User: The target is a peptidylprolyl isomerase from Monodopsidaceae, possibly a single domain of it.

Target sequence: MVATAGGLAIGGLPNLVEAKKIINLEEARELGEKKMIDIEKAKGPLIKVRDNVKYREELIGKGDIFKAGDLVKIRYQVYKGNGDYMFSTGYGREFQNDVGDTYDFSFGRPNSIPKGAEIGMEGMRVGGKRKISIPPELGWQTSGGFPEPQTFGGKRKLLNHMNEFLQFEVEVIRVRPKKT

Starting minibinder: MSEEEREAEDREIEEDFEAFMEAYRETLAAYRSGEISEEAFYAWLRLNAADFLEAFEKYRRMLARQQ

Predicted starting complex, target first:
């Protein structure tokens, strides 16, 4: 039950470096290039908000715009400015640095999300999705480190790159209005 | 890629690998001392297995480039 064949920490490696089966490299490369071209053509306008925060709408949600005090549940992914994946929350182990839990916070509350993310999320609705560019001065240091990556690798990625422009791709799953 | 950019990348690769090794040694020591259970130790290993493999593979490739 507790035996772990080839435990990572002892130098035994699962063969994650097995050569991938490649049937046609040229064909795969061409498909990738076309996909990138189609993505560029499908991009919506880049919206500049303030303080160097910018975003693109990926999906406009339905319902009311949530506001300060509302309880918000999100999934998100964080990428370096060059597009390299860093970590995520809410998508599961298909993503290396994601354990599958979603993230809940009160919108506008200190130490909940980076200030750049808060600015980029203004005006979102439930079901909406945005790609938000967060400048380094409004990154994770402005939120007290929240949301914290859940894997050691995710923590390393954040530590190494938190002083760069980061791309925050956020999807709002649920909003519970603040009671009045 | 400039030599400065390669050196910075290699330093990051080394630092990440060393950080993973240190984290493993600390976690193993906690298990051996009884501070954490065998179940907790297994959970930690499972949680971080892919990241450790990636760090090791990058480190191995870096060493090969330096020869």
């Amino acid at each position: 039950m507790v035996a772990t064949a080839g435990g990572l920490a002892i130098g035994g490696l699962p063969n994650l470096v097995e050569a991938k089966k490649i049937i046609n490299l040229e064909e795969a490369r061409e498909l990738g290039e076309k996909k990138m071209i189609d993505i560029e053509k499908a991009k919506g306008p880049l919206i500049k908000v303030r303080d160097n925060v910018k975003y693109r709408e990926e999906l406009i949600g339905k319902g009311d715009i949530f506001k300060a005090g509302d309880l918000v549940k999100i999934r998100y992914q964080v990428y370096k400015g060059n597009g390299d994946y860093m970590f995520s929350t809410g998508y599961g182990r298909e993503f290396q640095n994601d354990v599958g839990d979603t993230y809940d916070f009160s919108f506008g509350r200190p130490n909940s999300i980076p200030k750049g993310a808060e600015i980029g999320m203004e005006g979102m609705r439930v079901g909406g999705k945005r790609k938000i560019s967060i400048p380094p001065e409004l990154g994770w240091q402005t939120s007290g480190g929240f949301p914290e990556p859940q894997t050691f690798g995710g923590k390393r990625k954040l530590l190494n790159h938190m002083n760069e422009f980061l791309q925050f791709e956020v999807e709002v799953i649920r909003v519970r209005p603040k009671k009045t | 890629m400039s030599e400065e950019e390669r050196e910075a990348e290699d330093r990051e690769i080394e630092e990440d690998f060393e950080a993973f090794m240190e984290a493993y040694r600390e976690t193993l020591a906690a298990y051996r001392s009884g501070e954490i259970s065998e179940e907790a130790f297994y959970a930690w290993l499972r949680l971080n297995a892919a990241d450790f493999l990636e760090a090791f593979e990058k480190y191995r490739r870096m060493l090969a480039r330096q020869q």

Expert: All structures and binding effects described here are computed predictions rather than measurements.

User: What happens when the binder's Asn48 goes to Asp?

Expert: Predicted binding is greatly reduced. Asn48, in the binder's second helix, hydrogen-bonds to the backbone of the target's Phe152, and the mutant has no reliable pose. Asp is similar in size but charged and unable to donate a hydrogen bond, so the amide probably matters.

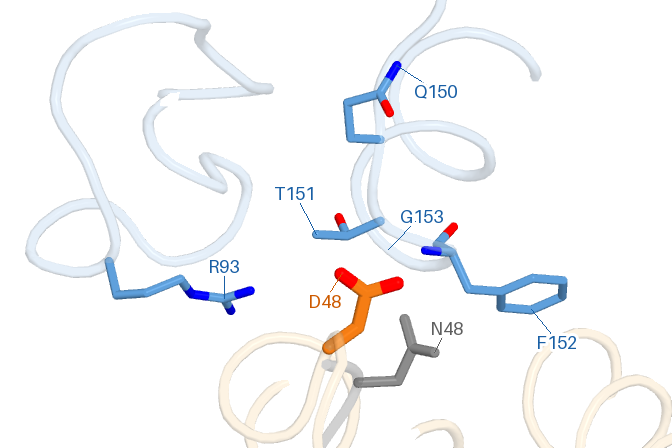
Asn48 to Asp on the earlier pose near the target's Thr151 and Phe152, with the old side chain gray, the new one orange and target residues blue. Only one of the repeated predictions is pictured each time, with dashes for its possible hydrogen bonds; only those that persist from model to model count as bonds in the text.

User: What about Phe20 to Met with Ala50 to Pro?

Expert: This mutant underperforms the starting design in silico. Phe20, in the first helix, rests against the target's Phe152 and Gly153, while Ala50, in the second, meets the target's Gln96. The mutant cannot be placed confidently, and the two effects cannot be separated here.

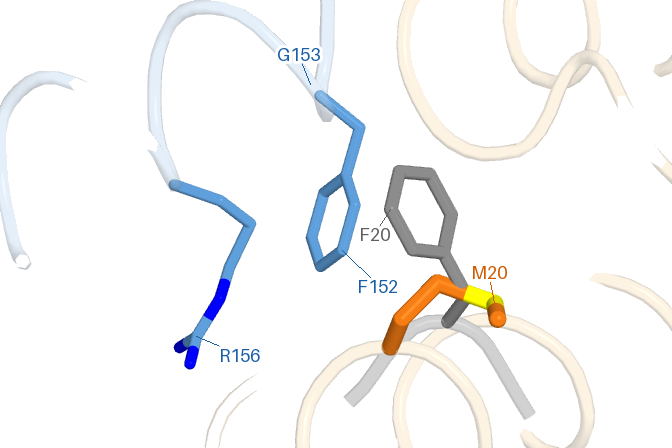
Phe20 to Met on the earlier pose, near the target's Phe152 and Gly153.

User: And Arg25 to Asp with Ala50 to Pro?

Expert: The pair is predicted to be highly deleterious, leaving the binding mode uncertain. Arg25, in the first helix, has no lasting contact with the target. Suspicion falls on the proline, which sits at the interface, though the charge reversal could also contribute.

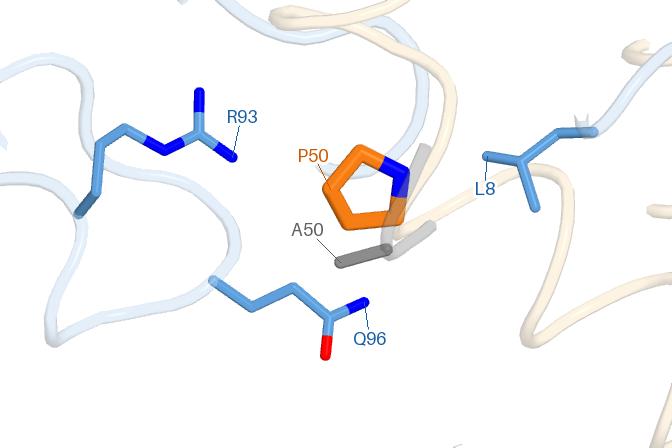
Ala50 to Pro on the earlier pose, near the target's Arg93 and Gln96.

User: What does Ala50 to Pro do alone?

Expert: It is far inferior by the score, again without a dependable pose. Proline lacks the backbone NH that a helix needs, so it probably distorts the stretch holding Ala50 against the target's Gln96. The starting design remains the best design so far.

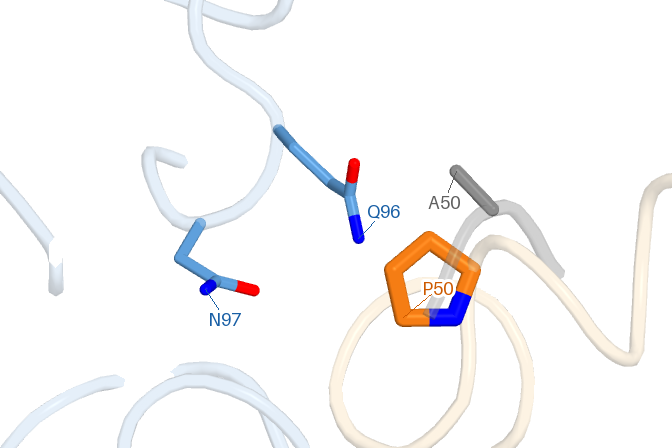
Ala50 to Pro on the earlier pose, beside the target's Gln96 and Asn97.

User: How does Asp16 to His fare?

Expert: Predicted binding is essentially unchanged. Asp16, in the first helix, forms a salt bridge with the target's Arg156 and a hydrogen bond to its Asn160. His instead hydrogen-bonds to Arg156 and lies against Gly153, Arg156 and Lys157.

The pose shifts: the binder's Glu54 gains packing against the target's Gln96, but its Asp51 loses a hydrogen bond there and its Glu12 lets go of Asn160. Gains and losses seem to cancel, and Asp16 stays.

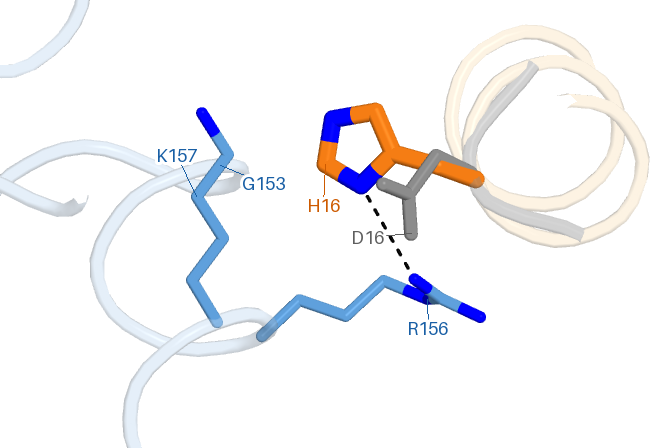
Asp16 to His, with the old binder laid onto the new pose, near the target's Arg156 and Lys157.

User: What about Asp16 to Val with Asp51 to Gly?

Expert: Together they are predicted to be severely damaging, and no convincing pose emerges. Val cannot make Asp16's polar contacts. Gly removes a side chain that hydrogen-bonds to the target's Gln96, Thr151 and Gly153 backbone, and may loosen the second helix too. Either substitution could be responsible.

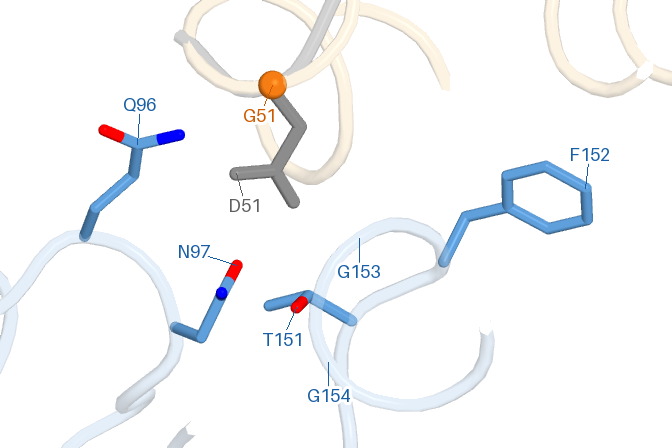
Asp51 to Gly on the earlier pose, near the target's Gln96, Thr151 and Gly153.

User: What does Ala55 to Met do?

Expert: Predicted binding is greatly improved. Ala55, in the second helix, makes no consistent target contact, whereas Met reaches the target's Phe152 and Arg156. Its long, flexible, nonpolar chain plausibly fills a gap beside the aromatic ring and the arginine's hydrocarbon stem. The pose shifts and the binder's Ala19 loses touch with Phe152, but this becomes the best design so far.

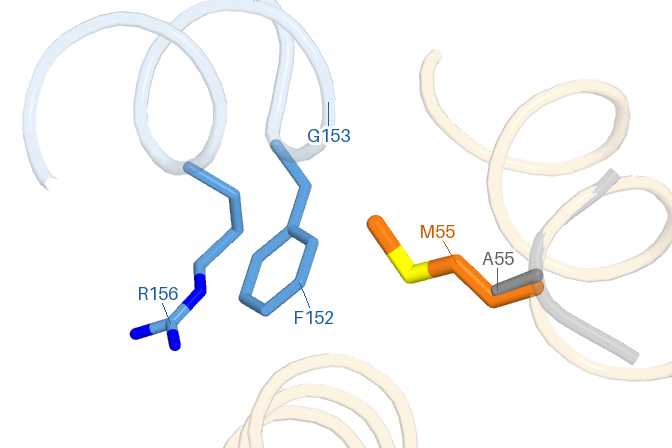
Ala55 to Met, near the target's Phe152 and Arg156.

User: With Met55 in place, what about Phe20 to Met and Ala50 to Pro?

Expert: The mutant heavily underperforms the best design so far in silico. Phe20 and Ala50 meet the target's Phe152 and Gln96 beforehand, but no trustworthy pose remains afterward. Since proline alone can have that effect, this says little about Met20.

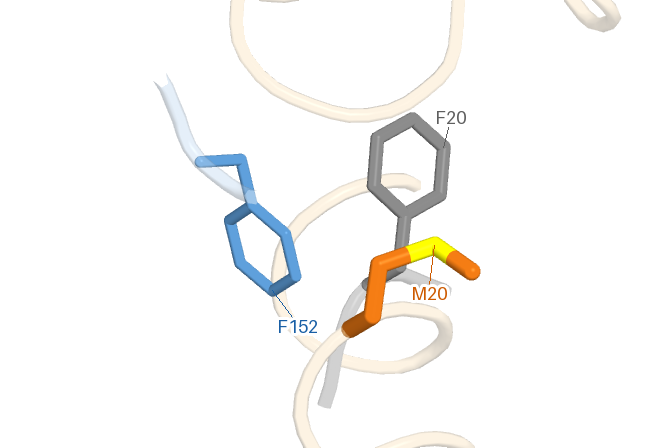
Phe20 to Met on the earlier pose, beside the target's Phe152.

User: And only Ala50 to Pro on that background?

Expert: Predicted binding is again sharply reduced, and the placement is unreliable. The extra packing from Met55 apparently cannot make up for a disturbed helix next to the target's Gln96. Ala50 stays.

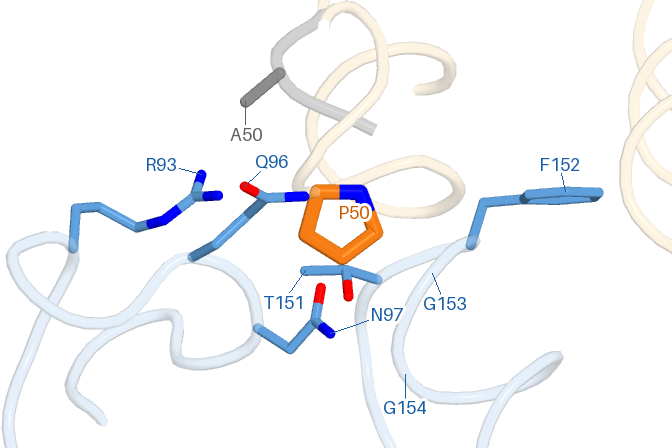
Ala50 to Pro on the earlier pose, near the target's Gln96, Thr151 and Gly153.

User: What about Phe20 to Met with Ala30 to Gln?

Expert: This pair is predicted to be beneficial. Met20 keeps the contact with the target's Phe152, and the binder's Phe52 now packs against that ring too. Position 30, in the first helix, has no stable target contact as either Ala or Gln. A flexible Met may let its neighbors settle more closely, though this mutant alone cannot assign the credit. Both substitutions join Met55 in the best design so far.

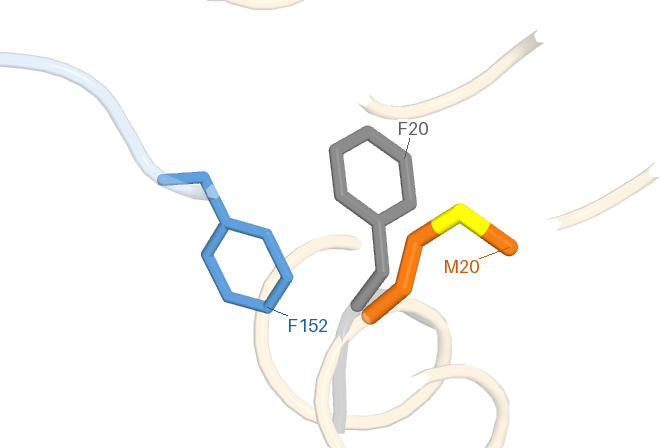
Phe20 to Met, beside the target's Phe152.

User: How about Ala50 to Gly with Phe52 to Tyr?

Expert: The mutant is much inferior by the score and has no credible pose. Gly removes the methyl group touching the target's Gln96 and favors helices less. Tyr adds a hydroxyl to the ring that meets the target's Phe152, perhaps in a spot too tight or nonpolar for it. Their shares of the loss are unknown.

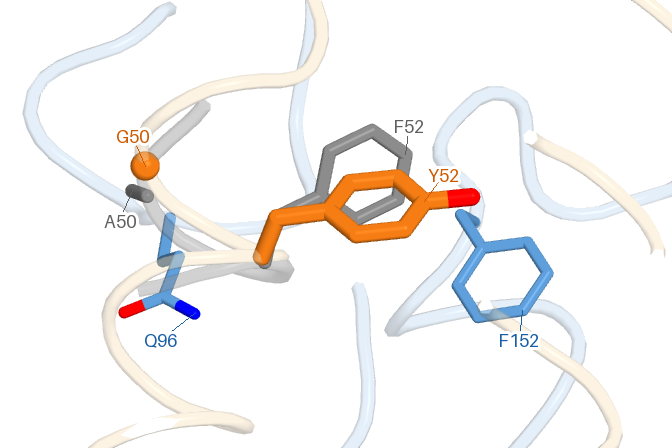
Ala50 to Gly and Phe52 to Tyr on the earlier pose, near the target's Gln96 and Phe152.

User: What happens with Glu12 to Gln?

Expert: It is predicted to be very damaging. Glu12, in the first helix, hydrogen-bonds to the target's Asn160 and His161. Gln still touches Asn160 but makes neither bond, suggesting that the charged carboxylate is the better acceptor here. The binder's Lys58 no longer sits close to the like charge of the target's Lys157, but any relief seems insufficient.

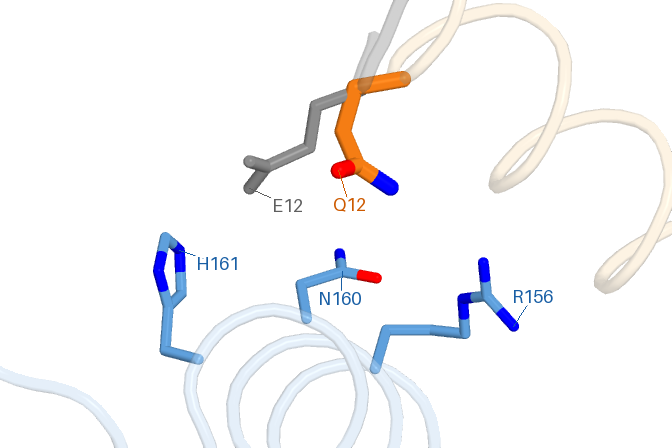
Glu12 to Gln, near the target's Asn160 and His161.

User: And Met20 to Leu with Met55 to Ala?

Expert: Predicted binding is strongly reduced. Leu20 still meets the target's Phe152, but Ala55 reaches neither that ring nor Arg156. The binder's Phe52 also loses Phe152, while its Asp51 gains contact with the ring and drops its hydrogen bond to the target's Thr151. Given its earlier benefit, losing Met55 is a likely cause, and Leu's part is unresolved.

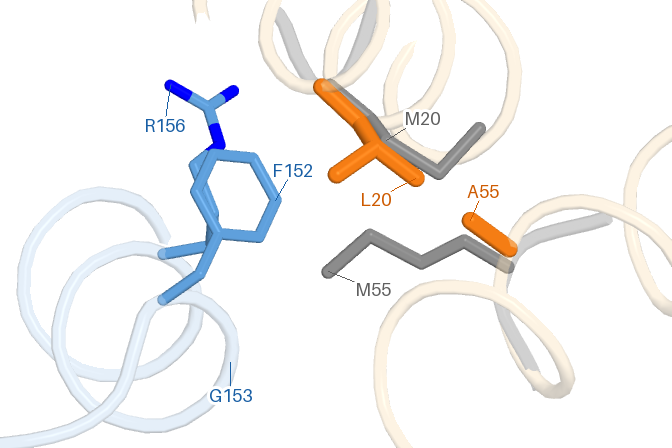
Met55 to Ala and Met20 to Leu, near the target's Phe152 and Arg156.

User: What about Ala50 to Glu with Phe52 to Met?

Expert: This mutant underperforms by a wide margin in silico. Glu50 only grazes the target's Gln96, and Met52 fails to hold the contact with the target's Phe152. A compact residue at 50 and a ring at 52 may fit better, but the substitutions are not separated.

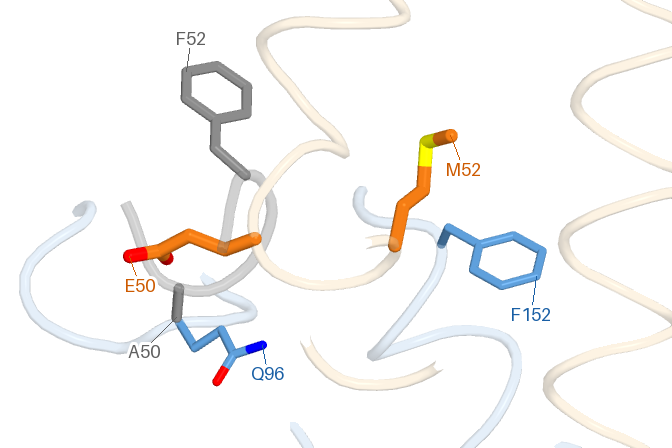
Ala50 to Glu and Phe52 to Met, near the target's Gln96 and Phe152.

User: What does Met20 to Phe do, with Gln30 kept?

Expert: The reversal is predicted to be strongly deleterious. Phe still touches the target's Phe152, but the pose shifts, costing the binder's Phe52 its contact with that ring and its Asp51 the hydrogen bond to the target's Thr151. This isolates position 20 and points to Met, rather than Gln30, as the source of the earlier gain. Its flexibility probably lets neighboring contacts form.

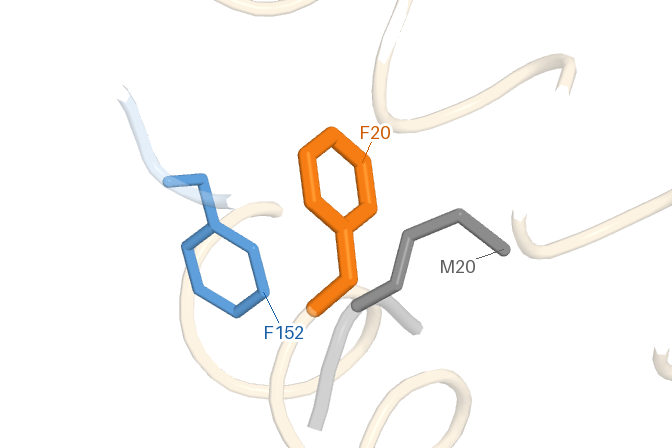
Met20 to Phe, beside the target's Phe152.

User: How does Leu47 to Phe fare?

Expert: It is far inferior by the score, with no well-defined pose. Leu47, in the second helix, hydrogen-bonds through its backbone to the target's Arg93. Phe has the same backbone, so that contact does not explain the result, though the larger ring may crowd the target's loops.

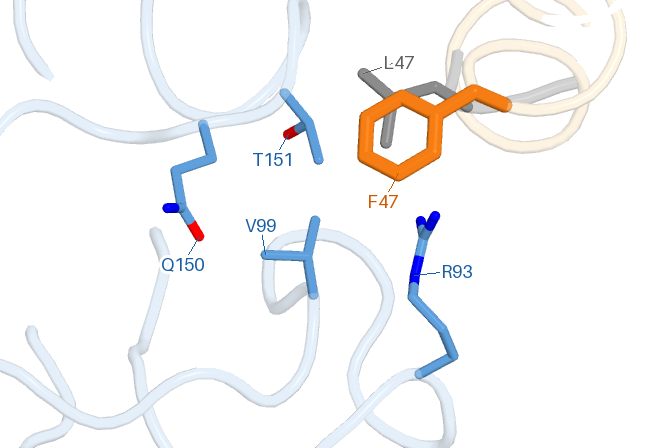
Leu47 to Phe on the earlier pose, near the target's Arg93, Val99 and Thr151.

User: What about Ala19 to Arg with Ala23 to Leu?

Expert: Predicted binding is much reduced, and the complex cannot be modelled confidently. In the first helix, Ala19 lies against the target's Arg156 and Ala23 against its Phe152. Arg would bring one positive charge near another, and Leu adds bulk where space may be short. Either could push the helix away.

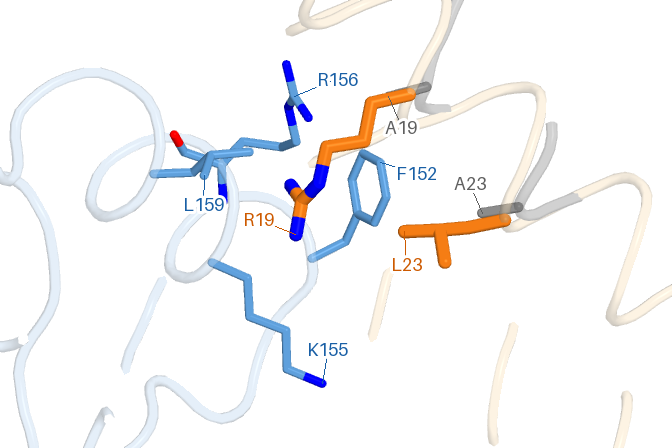
Ala19 to Arg and Ala23 to Leu on the earlier pose, near the target's Phe152 and Arg156.

User: And Glu12 to Asp with Met55 to Ala?

Expert: The combination is predicted to be highly damaging and yields no reliable pose. Asp keeps the charge but may be too short to reach the target's Asn160 and His161, while Ala gives up the packing against its Phe152 and Arg156. Losing Met55 could be enough alone, so the cost of Asp is uncertain.

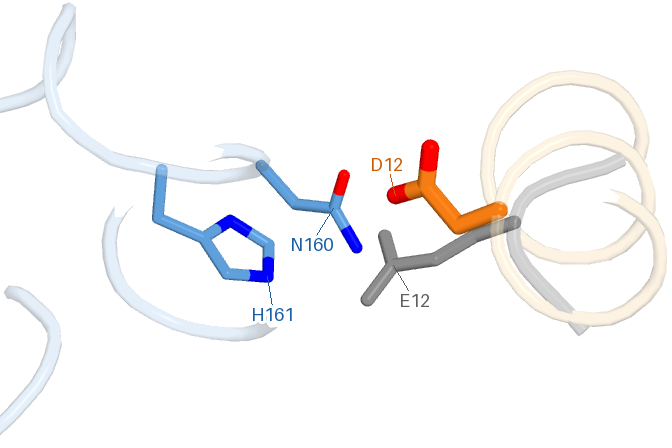
Glu12 to Asp on the earlier pose, near the target's Asn160 and His161.

User: Which design is best overall?

Expert: The one carrying Phe20 to Met, Ala30 to Gln and Ala55 to Met. It is far superior to the starting design by the score, and its interface is predicted with confidence.

Final sequence: MSEEEREAEDREIEEDFEAMMEAYRETLAQYRSGEISEEAFYAWLRLNAADFLEMFEKYRRMLARQQ

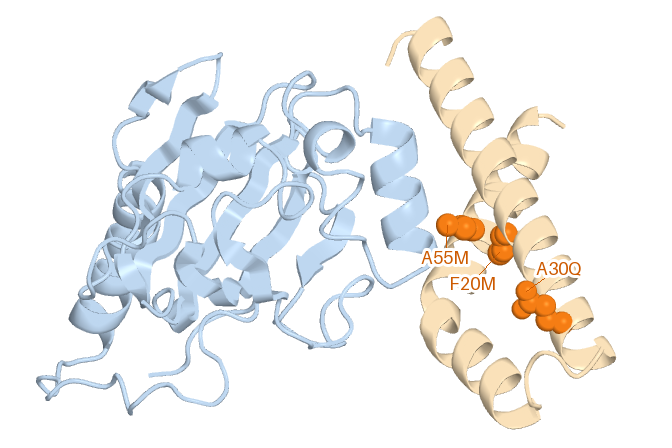
The final complex, with the target pale blue, the binder pale orange and the side chains that differ from the start as orange spheres.

User: What does this target want from a binder?

Expert: The predictions favor a nonpolar cluster around the target's Phe152, formed by the binder's Met20, Ala23, Phe52 and Met55. The clearest evidence is for flexible Met at 20 and at 55, where it also reaches the target's Arg156.

Around that cluster, they favor polar partners: the binder's Glu12 for the target's Asn160 and His161, and Asn48 for the Phe152 backbone. The binder's Asp51 and Glu54 both hydrogen-bond to the target's Gln96, with Asp51 also holding Thr151 and Gly153, though neither is tested alone. Asp16 pairs with the target's Arg156, but His is predicted to be tolerated there.

They disfavor Pro at 50, Asp at 48, Gln at 12, and Phe at 20 or 47. With less certainty, since these come only from paired substitutions, they favor keeping Phe52 and small Ala side chains at 19, 23 and 50.